Client: A proline just beyond a helix of my target, sirohydrochlorin ferrochelatase from Clostridia, lies against a tyrosine and a tryptophan of my nanobody. What does the surrounding site want from a binder?

The target is: MDGVLILAHGSRRHETDRILRSLTQKVKDKTGEELIYSAYLQFSQQNLEVGVEYLIEKGASKIKVIPMFLFDGIHVTQDIPQELNMIMTKHPGIEIKMGKPLGDDDRIADIIKDRIHSLD

The starting nanobody is: QLQLVESGGGLVQPGGSLRLSCEASGFLLSRNIVGWYRQAPGKQRELVAFIIGSGGTEYADSVKGRFTISRDNAKNTVYLQMNSLRPEDTAIYYCAAIIYNKNVLRAYWGKGTPVTVSS

Backbone model:
Amino acid sequence: MDGVLILAHGSRRHETDRILRSLTQKVKDKTGEELIYSAYLQFSQQNLEVGVEYLIEKGASKIKVIPMFLFDGIHVTQDIPQELNMIMTKHPGIEIKMGKPLGDDDRIADIIKDRIHSLD
Amino acid sequence: QLQLVESGGGLVQPGGSLRLSCEASGFLLSRNIVGWYRQAPGKQRELVAFIIGSGGTEYADSVKGRFTISRDNAKNTVYLQMNSLRPEDTAIYYCAAIIYNKNVLRAYWGKGTPVTVSS
């Protein structure tokens, strides 16, 4: 059974939670995936471990972790893999696949273009 | 080819000691989390101890103070020193390494080594 975890950096602001929930629902609608959850690296009780354990409790044995970051950084290359390694010591029967960060996707450039034009 | 081979299990009396070995080939134990797990008949496999790449260790509460996990990088081998053994330590002991390869994180398992603690 497959699960998807969308991973945000985090914020103490309620607006960040609303945006992440909205984006998560949009991803559900676009993919048809039933088991999608979200989590934060920082500043939230809904952290990476909680998110992974939620998906396991719902029956996931294969989990895709999708970093909602633009760039490769120490979080993507070190922090997230290290934390997932520790989580797997408790759940060694699962498999975790790391997705690429959002990066230089043309769709990101389109968003920036729209924001530029919105100031005209 | 990734392989883990456990050895050192056997029959021992309560209060006795055993040392388990887990030798790896195809990868470096010093770069990965390596753990010992055990499974008694009719029970789920449980974590006993693990050692991380930097050398940090953690233990299940049931074995703290009695078991010690260690690593010999030159031999690419992880050990589990088991002291003050009790009948409830009877299980098949498995070595596992958590390996990150090509964006996939997965556990790789040895075949296990049986330990029996009995009079």
């Amino acid at each position: 059974m497959d699960g998807v975890l969308i991973l945000a950096h985090g914020s103490r602001r309620h607006e960040t939670d609303r945006i992440l929930r909205s984006l998560t629902q949009k991803v559900k609608d676009k993919t048809g995936e039933e088991l999608i959850y979200s989590a934060y690296l920082q500043f939230s009780q809904q952290n990476l471990e909680v998110g992974v354990e939620y998906l396991i409790e719902k029956g996931a044995s294969k989990i895709k972790v999708i970093p909602m970051f633009l760039f490769d950084g120490i979080h993507v290359t070190q922090d997230i893999p290290q934390e997932l390694n520790m989580i797997m010591t408790k759940h060694p029967g699962i498999e975790i696949k790391m997705g690429k960060p959002l990066g230089d996707d043309d769709r990101i450039a389109d968003i920036i273009k729209d924001r530029i034009h919105s100031l005209d | 080819q990734l392989q883990l081979v456990e050895s050192g299990g056997g029959l021992v009396q309560p209060g006795g000691s055993l040392r388990l070995s887990c030798e790896a080939s195809g990868f470096l134990l010093s770069r990965n989390i390596v753990g010992w797990y055990r499974q008694a008949p009719g029970k789920q496999r449980e974590l006993v101890a693990f050692i991380i790449g930097s050398g940090g260790t953690e233990y299940a509460d049931s074995v703290k103070g009695r078991f010690t996990i260690s690593r010999d990088n030159a031999k690419n081998t992880v050990y589990l020193q088991m002291n003050s053994l009790r009948p409830e330590d009877t299980a098949i002991y498995y070595c596992a390494a958590i390996i990150y390869n090509k964006n996939v994180l997965r556990a790789y398992w040895g075949k296990g080594t049986p330990v029996t603690v009995s009079s």

Consultant: We can compare each variant with the baseline, the best design so far. All structures and binding changes here are computed predictions, not observations. Numbering runs sequentially along each chain, without an antibody scheme.

Client: The first step is Ile33Trp, in CDR1. The isoleucine rests on the target's helix at Asn85, Met86 and Thr89.

Consultant: Computed binding goes down sharply. Tryptophan keeps Asn85 and Thr89 but loses Met86, and the binder's Tyr37, Phe50 and Leu105 also give up contacts. The bulky ring probably pushes the surfaces out of register.

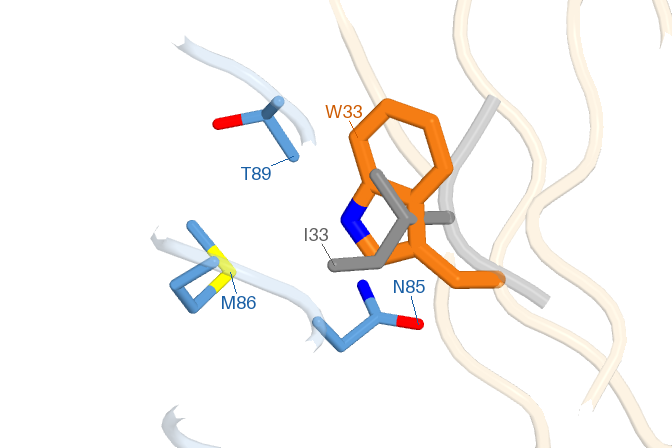
Ile33Trp beside target Asn85, Met86 and Thr89, with the old side chain gray, the new one orange and the target's residues blue. Throughout, dashed lines are the polar contacts of just the one model drawn; the text follows the consensus of the predictions, so the two can differ.

Client: What about Ile52Leu + Ile98Arg? Ile52 in CDR2 grazes the target's Met86, while Ile98 in CDR3 lies against its Met88 and Thr89.

Consultant: This is a far poorer predicted binder, with no reliable placement on the target. I suspect the charge introduced into a nonpolar contact, but this step cannot separate the changes.

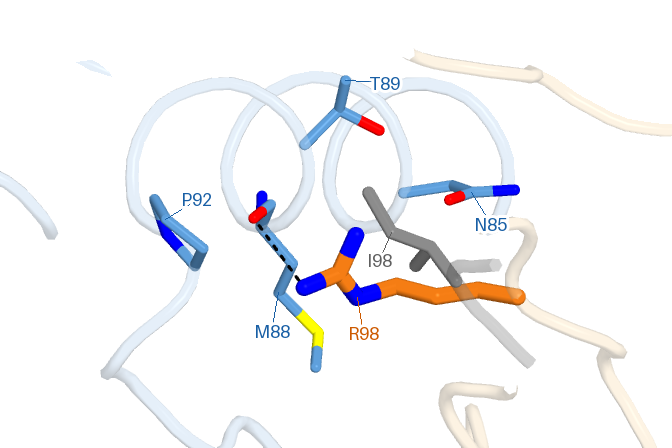
Ile98Arg near target Asn85, Met88, Thr89 and Pro92.

Client: And Asn103Tyr, in CDR3? The asparagine hydrogen-bonds to the backbone of the target's Met98 through both its main chain and its side chain.

Consultant: Predicted affinity falls. Tyrosine keeps the main-chain bond and leans on Met98, but the side-chain bond disappears. The added packing apparently does not replace it.

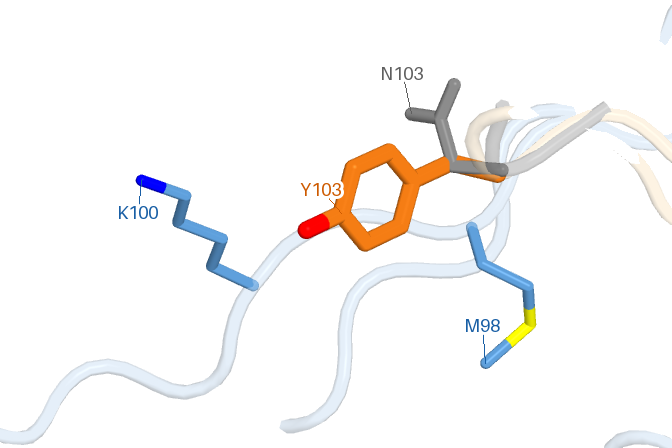
Asn103Tyr beside target Met98 and Lys100.

Client: How does Phe50His fare? That CDR2 ring covers the target's Met86 and Thr89.

Consultant: It is a poorer predicted binder. Histidine only brushes those residues, suggesting that a smaller, more polar ring is less suited to the methionine and the threonine's methyl group.

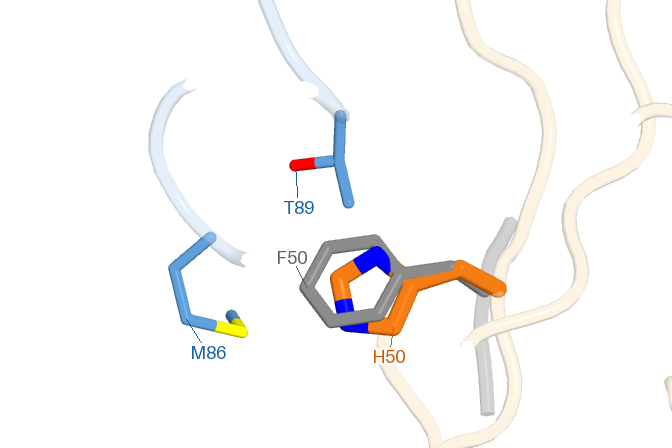
Phe50His beside target Met86 and Thr89.

Client: Next is Phe50Arg + Leu105His. Phe50 covers that same patch. Leu105 in CDR3 nestles among the target's Leu84, Asn85, Met88 and Ile96, pairing backbones with Ile96.

Consultant: The combination is predicted to be severely damaging, and no dependable complex emerges. Both changes put polar groups into largely hydrophobic contacts, so either or both could be responsible.

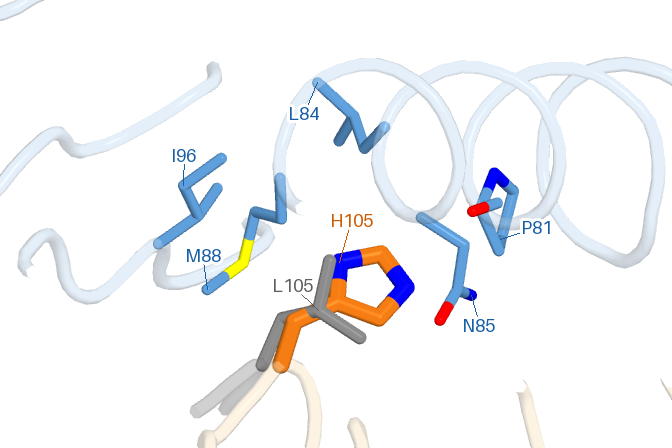
Leu105His, laid onto the earlier design's pose, with target Pro81, Leu84, Asn85, Met88 and Ile96.

Client: What of Asn103Gln, where the asparagine bonds to the backbone of the target's Met98?

Consultant: It is predicted to be tolerated, without a gain, so the starting design remains the baseline. Glutamine preserves the main-chain and side-chain bonds. An amide that can donate a hydrogen bond seems to matter more than exact length.

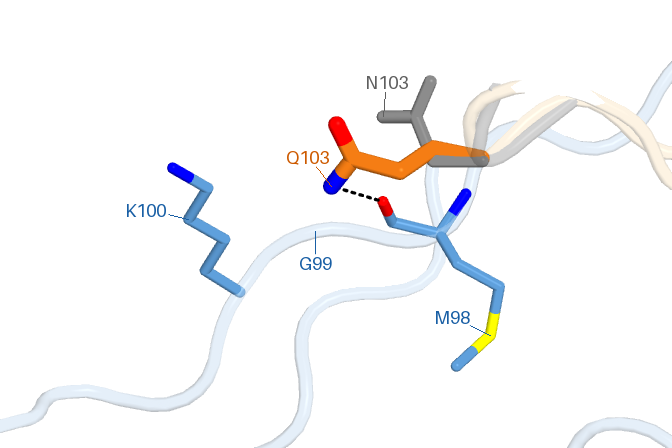
Asn103Gln beside target Met98, Gly99 and Lys100.

Client: And Ile33Met + Asn103Asp? Ile33 touches the target's Asn85, Met86 and Thr89, and Asn103 holds its Met98.

Consultant: Computed binding goes down. Methionine keeps the same partners, whereas aspartate retains only the main-chain bond. A carboxylate cannot donate a hydrogen bond as an amide does, which is a plausible cause, though the methionine may contribute.

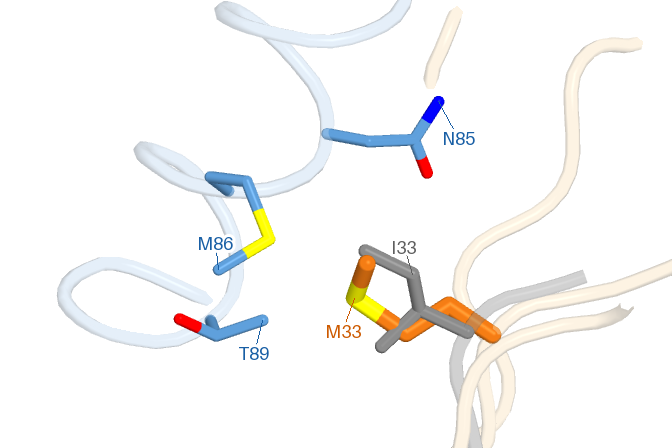
Ile33Met beside target Asn85, Met86 and Thr89.

Client: What happens with Lys102Gly? This CDR3 lysine has no lasting contact with the target.

Consultant: Predicted affinity rises, and this becomes the baseline. Glycine makes no lasting contact either, but the binder's Tyr100 gains a hydrogen bond to the backbone of the target's Pro81, while its Leu105 loses packing against the target's Ile96. Glycine's backbone freedom may let the loop settle more favorably.

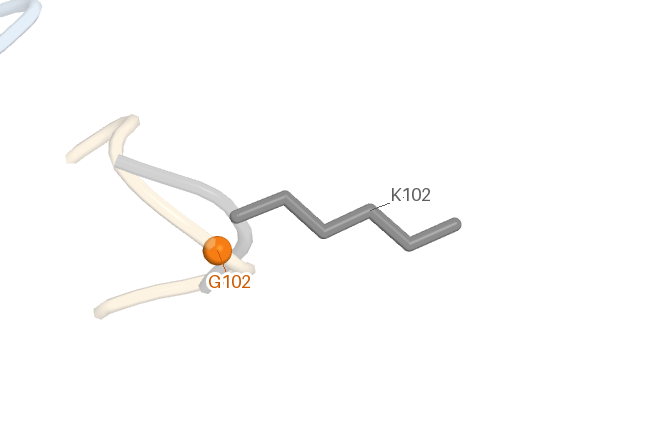
Lys102Gly, with no target residue close enough to draw.

Client: Then comes Ile33His, again replacing the side chain on the target's Asn85, Met86 and Thr89.

Consultant: That is predicted to be damaging. Histidine hydrogen-bonds to Asn85 and still touches Met86, but lets go of Thr89. As with tryptophan, a ring seems to fit less well than isoleucine, even with a new bond.

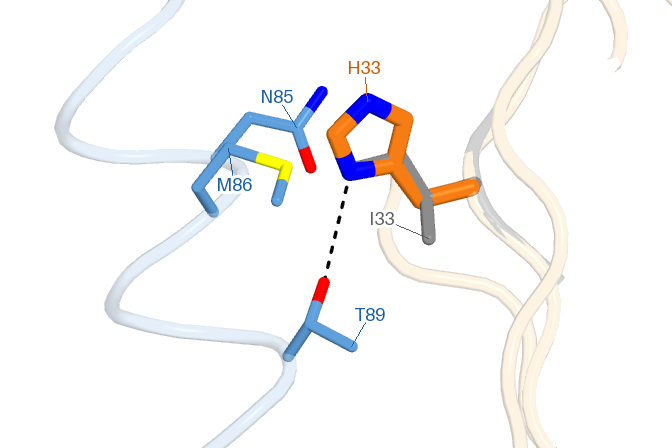
Ile33His beside target Asn85, Met86 and Thr89.

Client: How about Asn101Ile, at a CDR3 position that does not consistently touch the target?

Consultant: Computed binding is essentially unchanged, and the baseline keeps asparagine. Isoleucine finds no stable partner either, which probably explains the indifference.

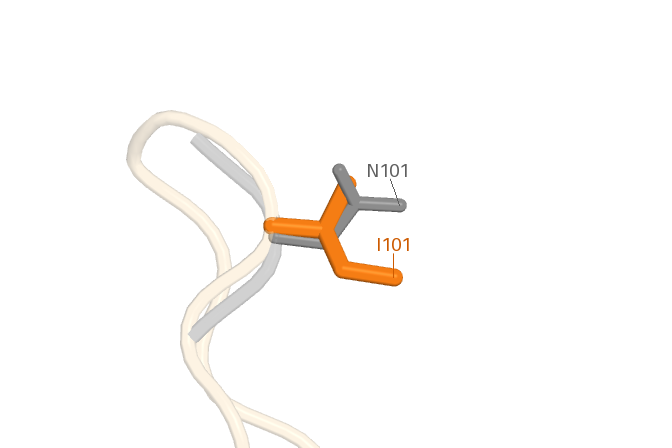
Asn101Ile, with no target residue near enough to show.

Client: And Phe50Gln, replacing the ring over the target's Met86 and Thr89?

Consultant: Predicted affinity falls steeply, and the nanobody has no convincing bound position. That leaves no contacts to inspect, but a flexible polar chain is presumably a poor substitute for a broad hydrophobic face.

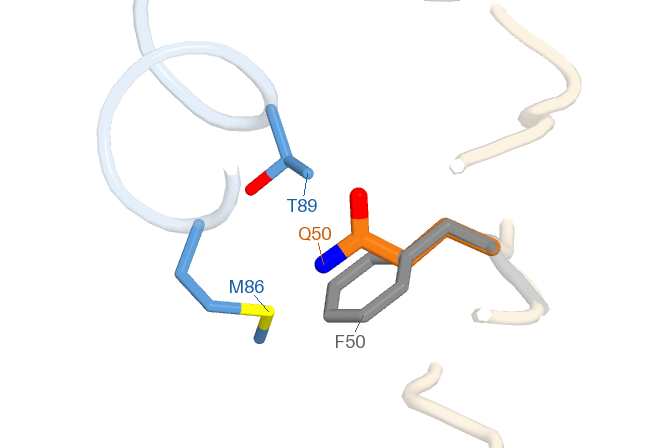
Phe50Gln, laid onto the earlier design's pose, with target Met86 and Thr89.

Client: What about Phe50Thr + Tyr100Ile? Phe50 meets the target's Met86 and Thr89. Tyr100 lies against its Pro81 and Asn85 and bonds to the Pro81 backbone.

Consultant: This is a much poorer predicted binder. Threonine reaches only Thr89 and isoleucine only Asn85, with the hydrogen bond gone. Both side chains look too short for their patches, although their shares of the loss are unknown.

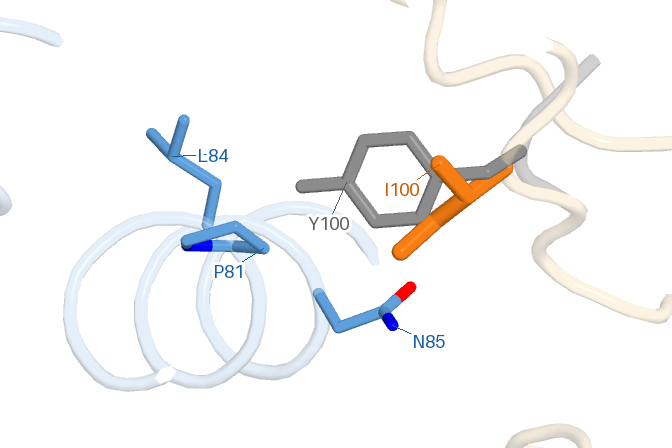
Tyr100Ile beside target Pro81, Leu84 and Asn85.

Client: The next step is Ala107Trp. This CDR3 alanine touches the target's Pro92, the proline I began with.

Consultant: Computed binding goes down a long way. Tryptophan spreads across the target's Met88, Thr89, Pro92 and Gly93, but the binder's Tyr100 loses its bond to the target's Pro81. The ring may act as a wedge, adding local contact while disturbing the fit elsewhere.

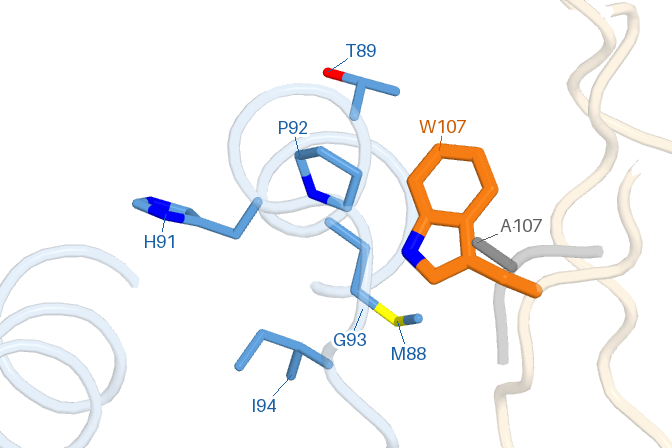
Ala107Trp among target Met88, Thr89, His91, Pro92, Gly93 and Ile94.

Client: What does Ile98Ser do, given the isoleucine's contact with the target's Met88 and Thr89?

Consultant: It is predicted to be strongly damaging. Serine keeps Met88 and gains a backbone hydrogen bond with the target's Asn85, but loses Thr89. The binder's Leu105 regains its packing on the target's Ile96. These gains apparently cannot repay the loss of nonpolar bulk.

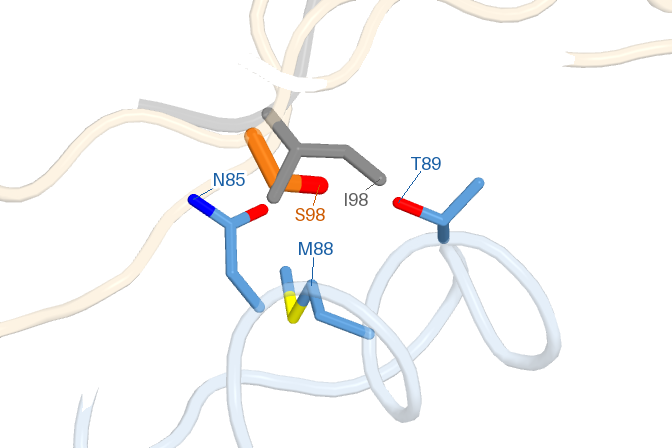
Ile98Ser beside target Asn85, Met88 and Thr89.

Client: And Leu29Val + Gly53Pro, in CDR1 and CDR2? Neither original residue stays in contact with the target.

Consultant: The pair is predicted to be advantageous and joins Lys102Gly in the baseline. Neither new residue engages the target, so contacts do not explain the result. Proline and valine might steady their loops, but neither can be credited alone.

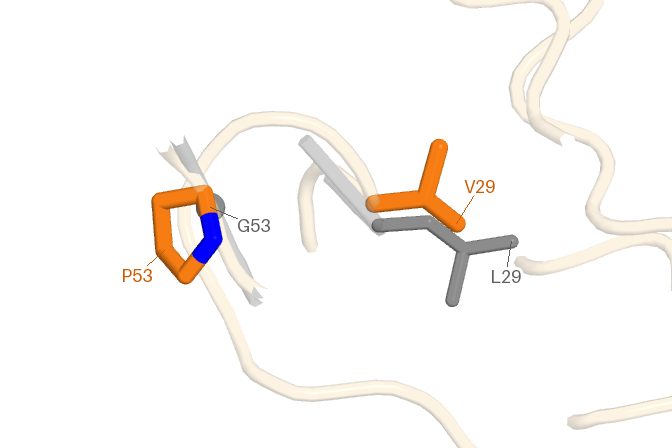
Leu29Val + Gly53Pro, with no target residue close enough to draw.

Client: What about Ile98Arg by itself? The isoleucine still rests on the target's Met88 and Thr89.

Consultant: Predicted affinity falls sharply. Arginine keeps only Met88. The binder's Leu47 and Phe50 now touch the target's Lys90, which also forms a salt bridge with binder Glu58. Meanwhile binder Asn103 loses its backbone pairing with target Met98, and binder Val104 leaves target Glu95. Accommodating the long, charged chain seems to pull CDR3 away from the target's strand.

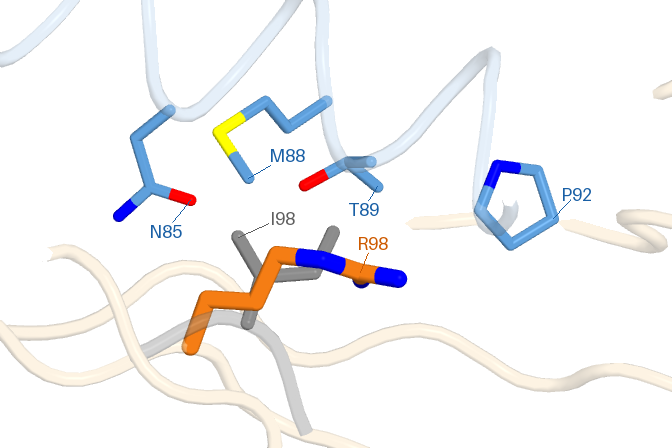
Ile98Arg beside target Asn85, Met88, Thr89 and Pro92.

Client: How does Tyr100Trp compare? The tyrosine sits on the target's Pro81 and bonds to its backbone.

Consultant: It is a better predicted binder and becomes the baseline. Tryptophan gives up that bond but lies against the target's Pro81, Leu84 and Met98 and hydrogen-bonds to its Asn85. The binder's Asn103 loses its packing on Met98. The larger ring probably covers this hydrophobic patch more fully while still offering a hydrogen-bond donor.

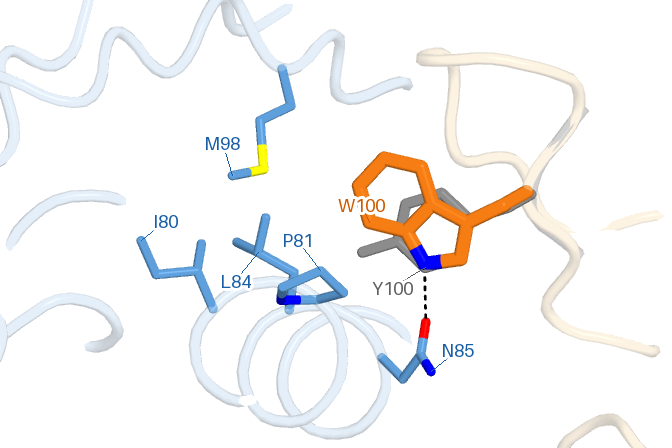
Tyr100Trp among target Ile80, Pro81, Leu84, Asn85 and Met98.

Client: And Ile98Pro? In this baseline, the isoleucine touches the target's Asn85 and Met88.

Consultant: Computed binding holds about level, so isoleucine stays. Proline keeps both partners, and the binder's Ile33, Leu47 and Ala107 gain contact with the target's Met86, Thr89 and Met88, respectively. Unlike serine or arginine, it offers a compact nonpolar surface, which may be enough here.

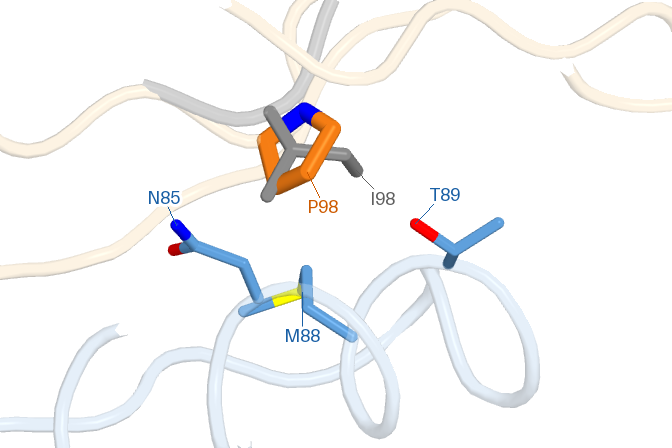
Ile98Pro beside target Asn85, Met88 and Thr89.

Client: Which design comes out best overall?

Consultant: The one carrying Leu29Val + Gly53Pro + Tyr100Trp + Lys102Gly. It is a far better predicted binder than the start, with a confidently modelled interface.

Its sequence is: QLQLVESGGGLVQPGGSLRLSCEASGFLVSRNIVGWYRQAPGKQRELVAFIIPSGGTEYADSVKGRFTISRDNAKNTVYLQMNSLRPEDTAIYYCAAIIWNGNVLRAYWGKGTPVTVSS

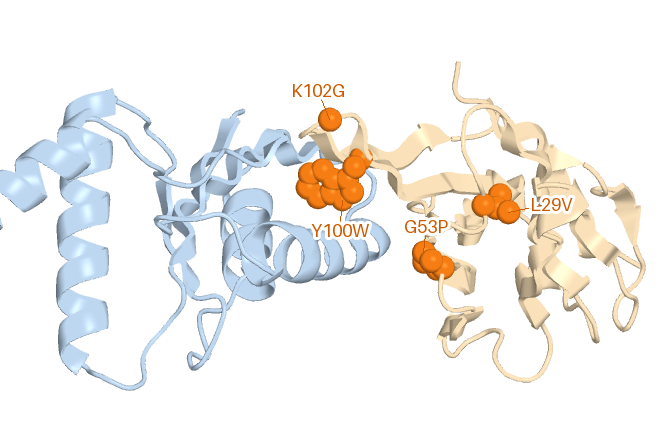
The whole final complex, with the target pale blue, the binder pale orange and the side chains that differ from the start as orange spheres.

Client: So what does this target want from a binder?

Consultant: The predictions favor well-fitted hydrophobic cover for its helix. On the binder, that means isoleucine at 33, phenylalanine at 50, a compact nonpolar residue such as isoleucine or proline at 98, and tryptophan at 100.

Along the target's strand, the binder's Leu105 and Asn103 pair backbones with target Ile96 and Met98, and an amide side chain is preferred at 103. Binder Arg106 forms a salt bridge with target Glu95, and binder Tyr37 and Trp109 meet target Pro92, though no step varies these. Away from direct contact, the predictions favor binder Gly102, and Val29 together with Pro53.

They argue against bulky rings at binder positions 33 and 107, polar or charged replacements at 50 and 98, and trading a snug nonpolar fit for an extra hydrogen bond or salt bridge.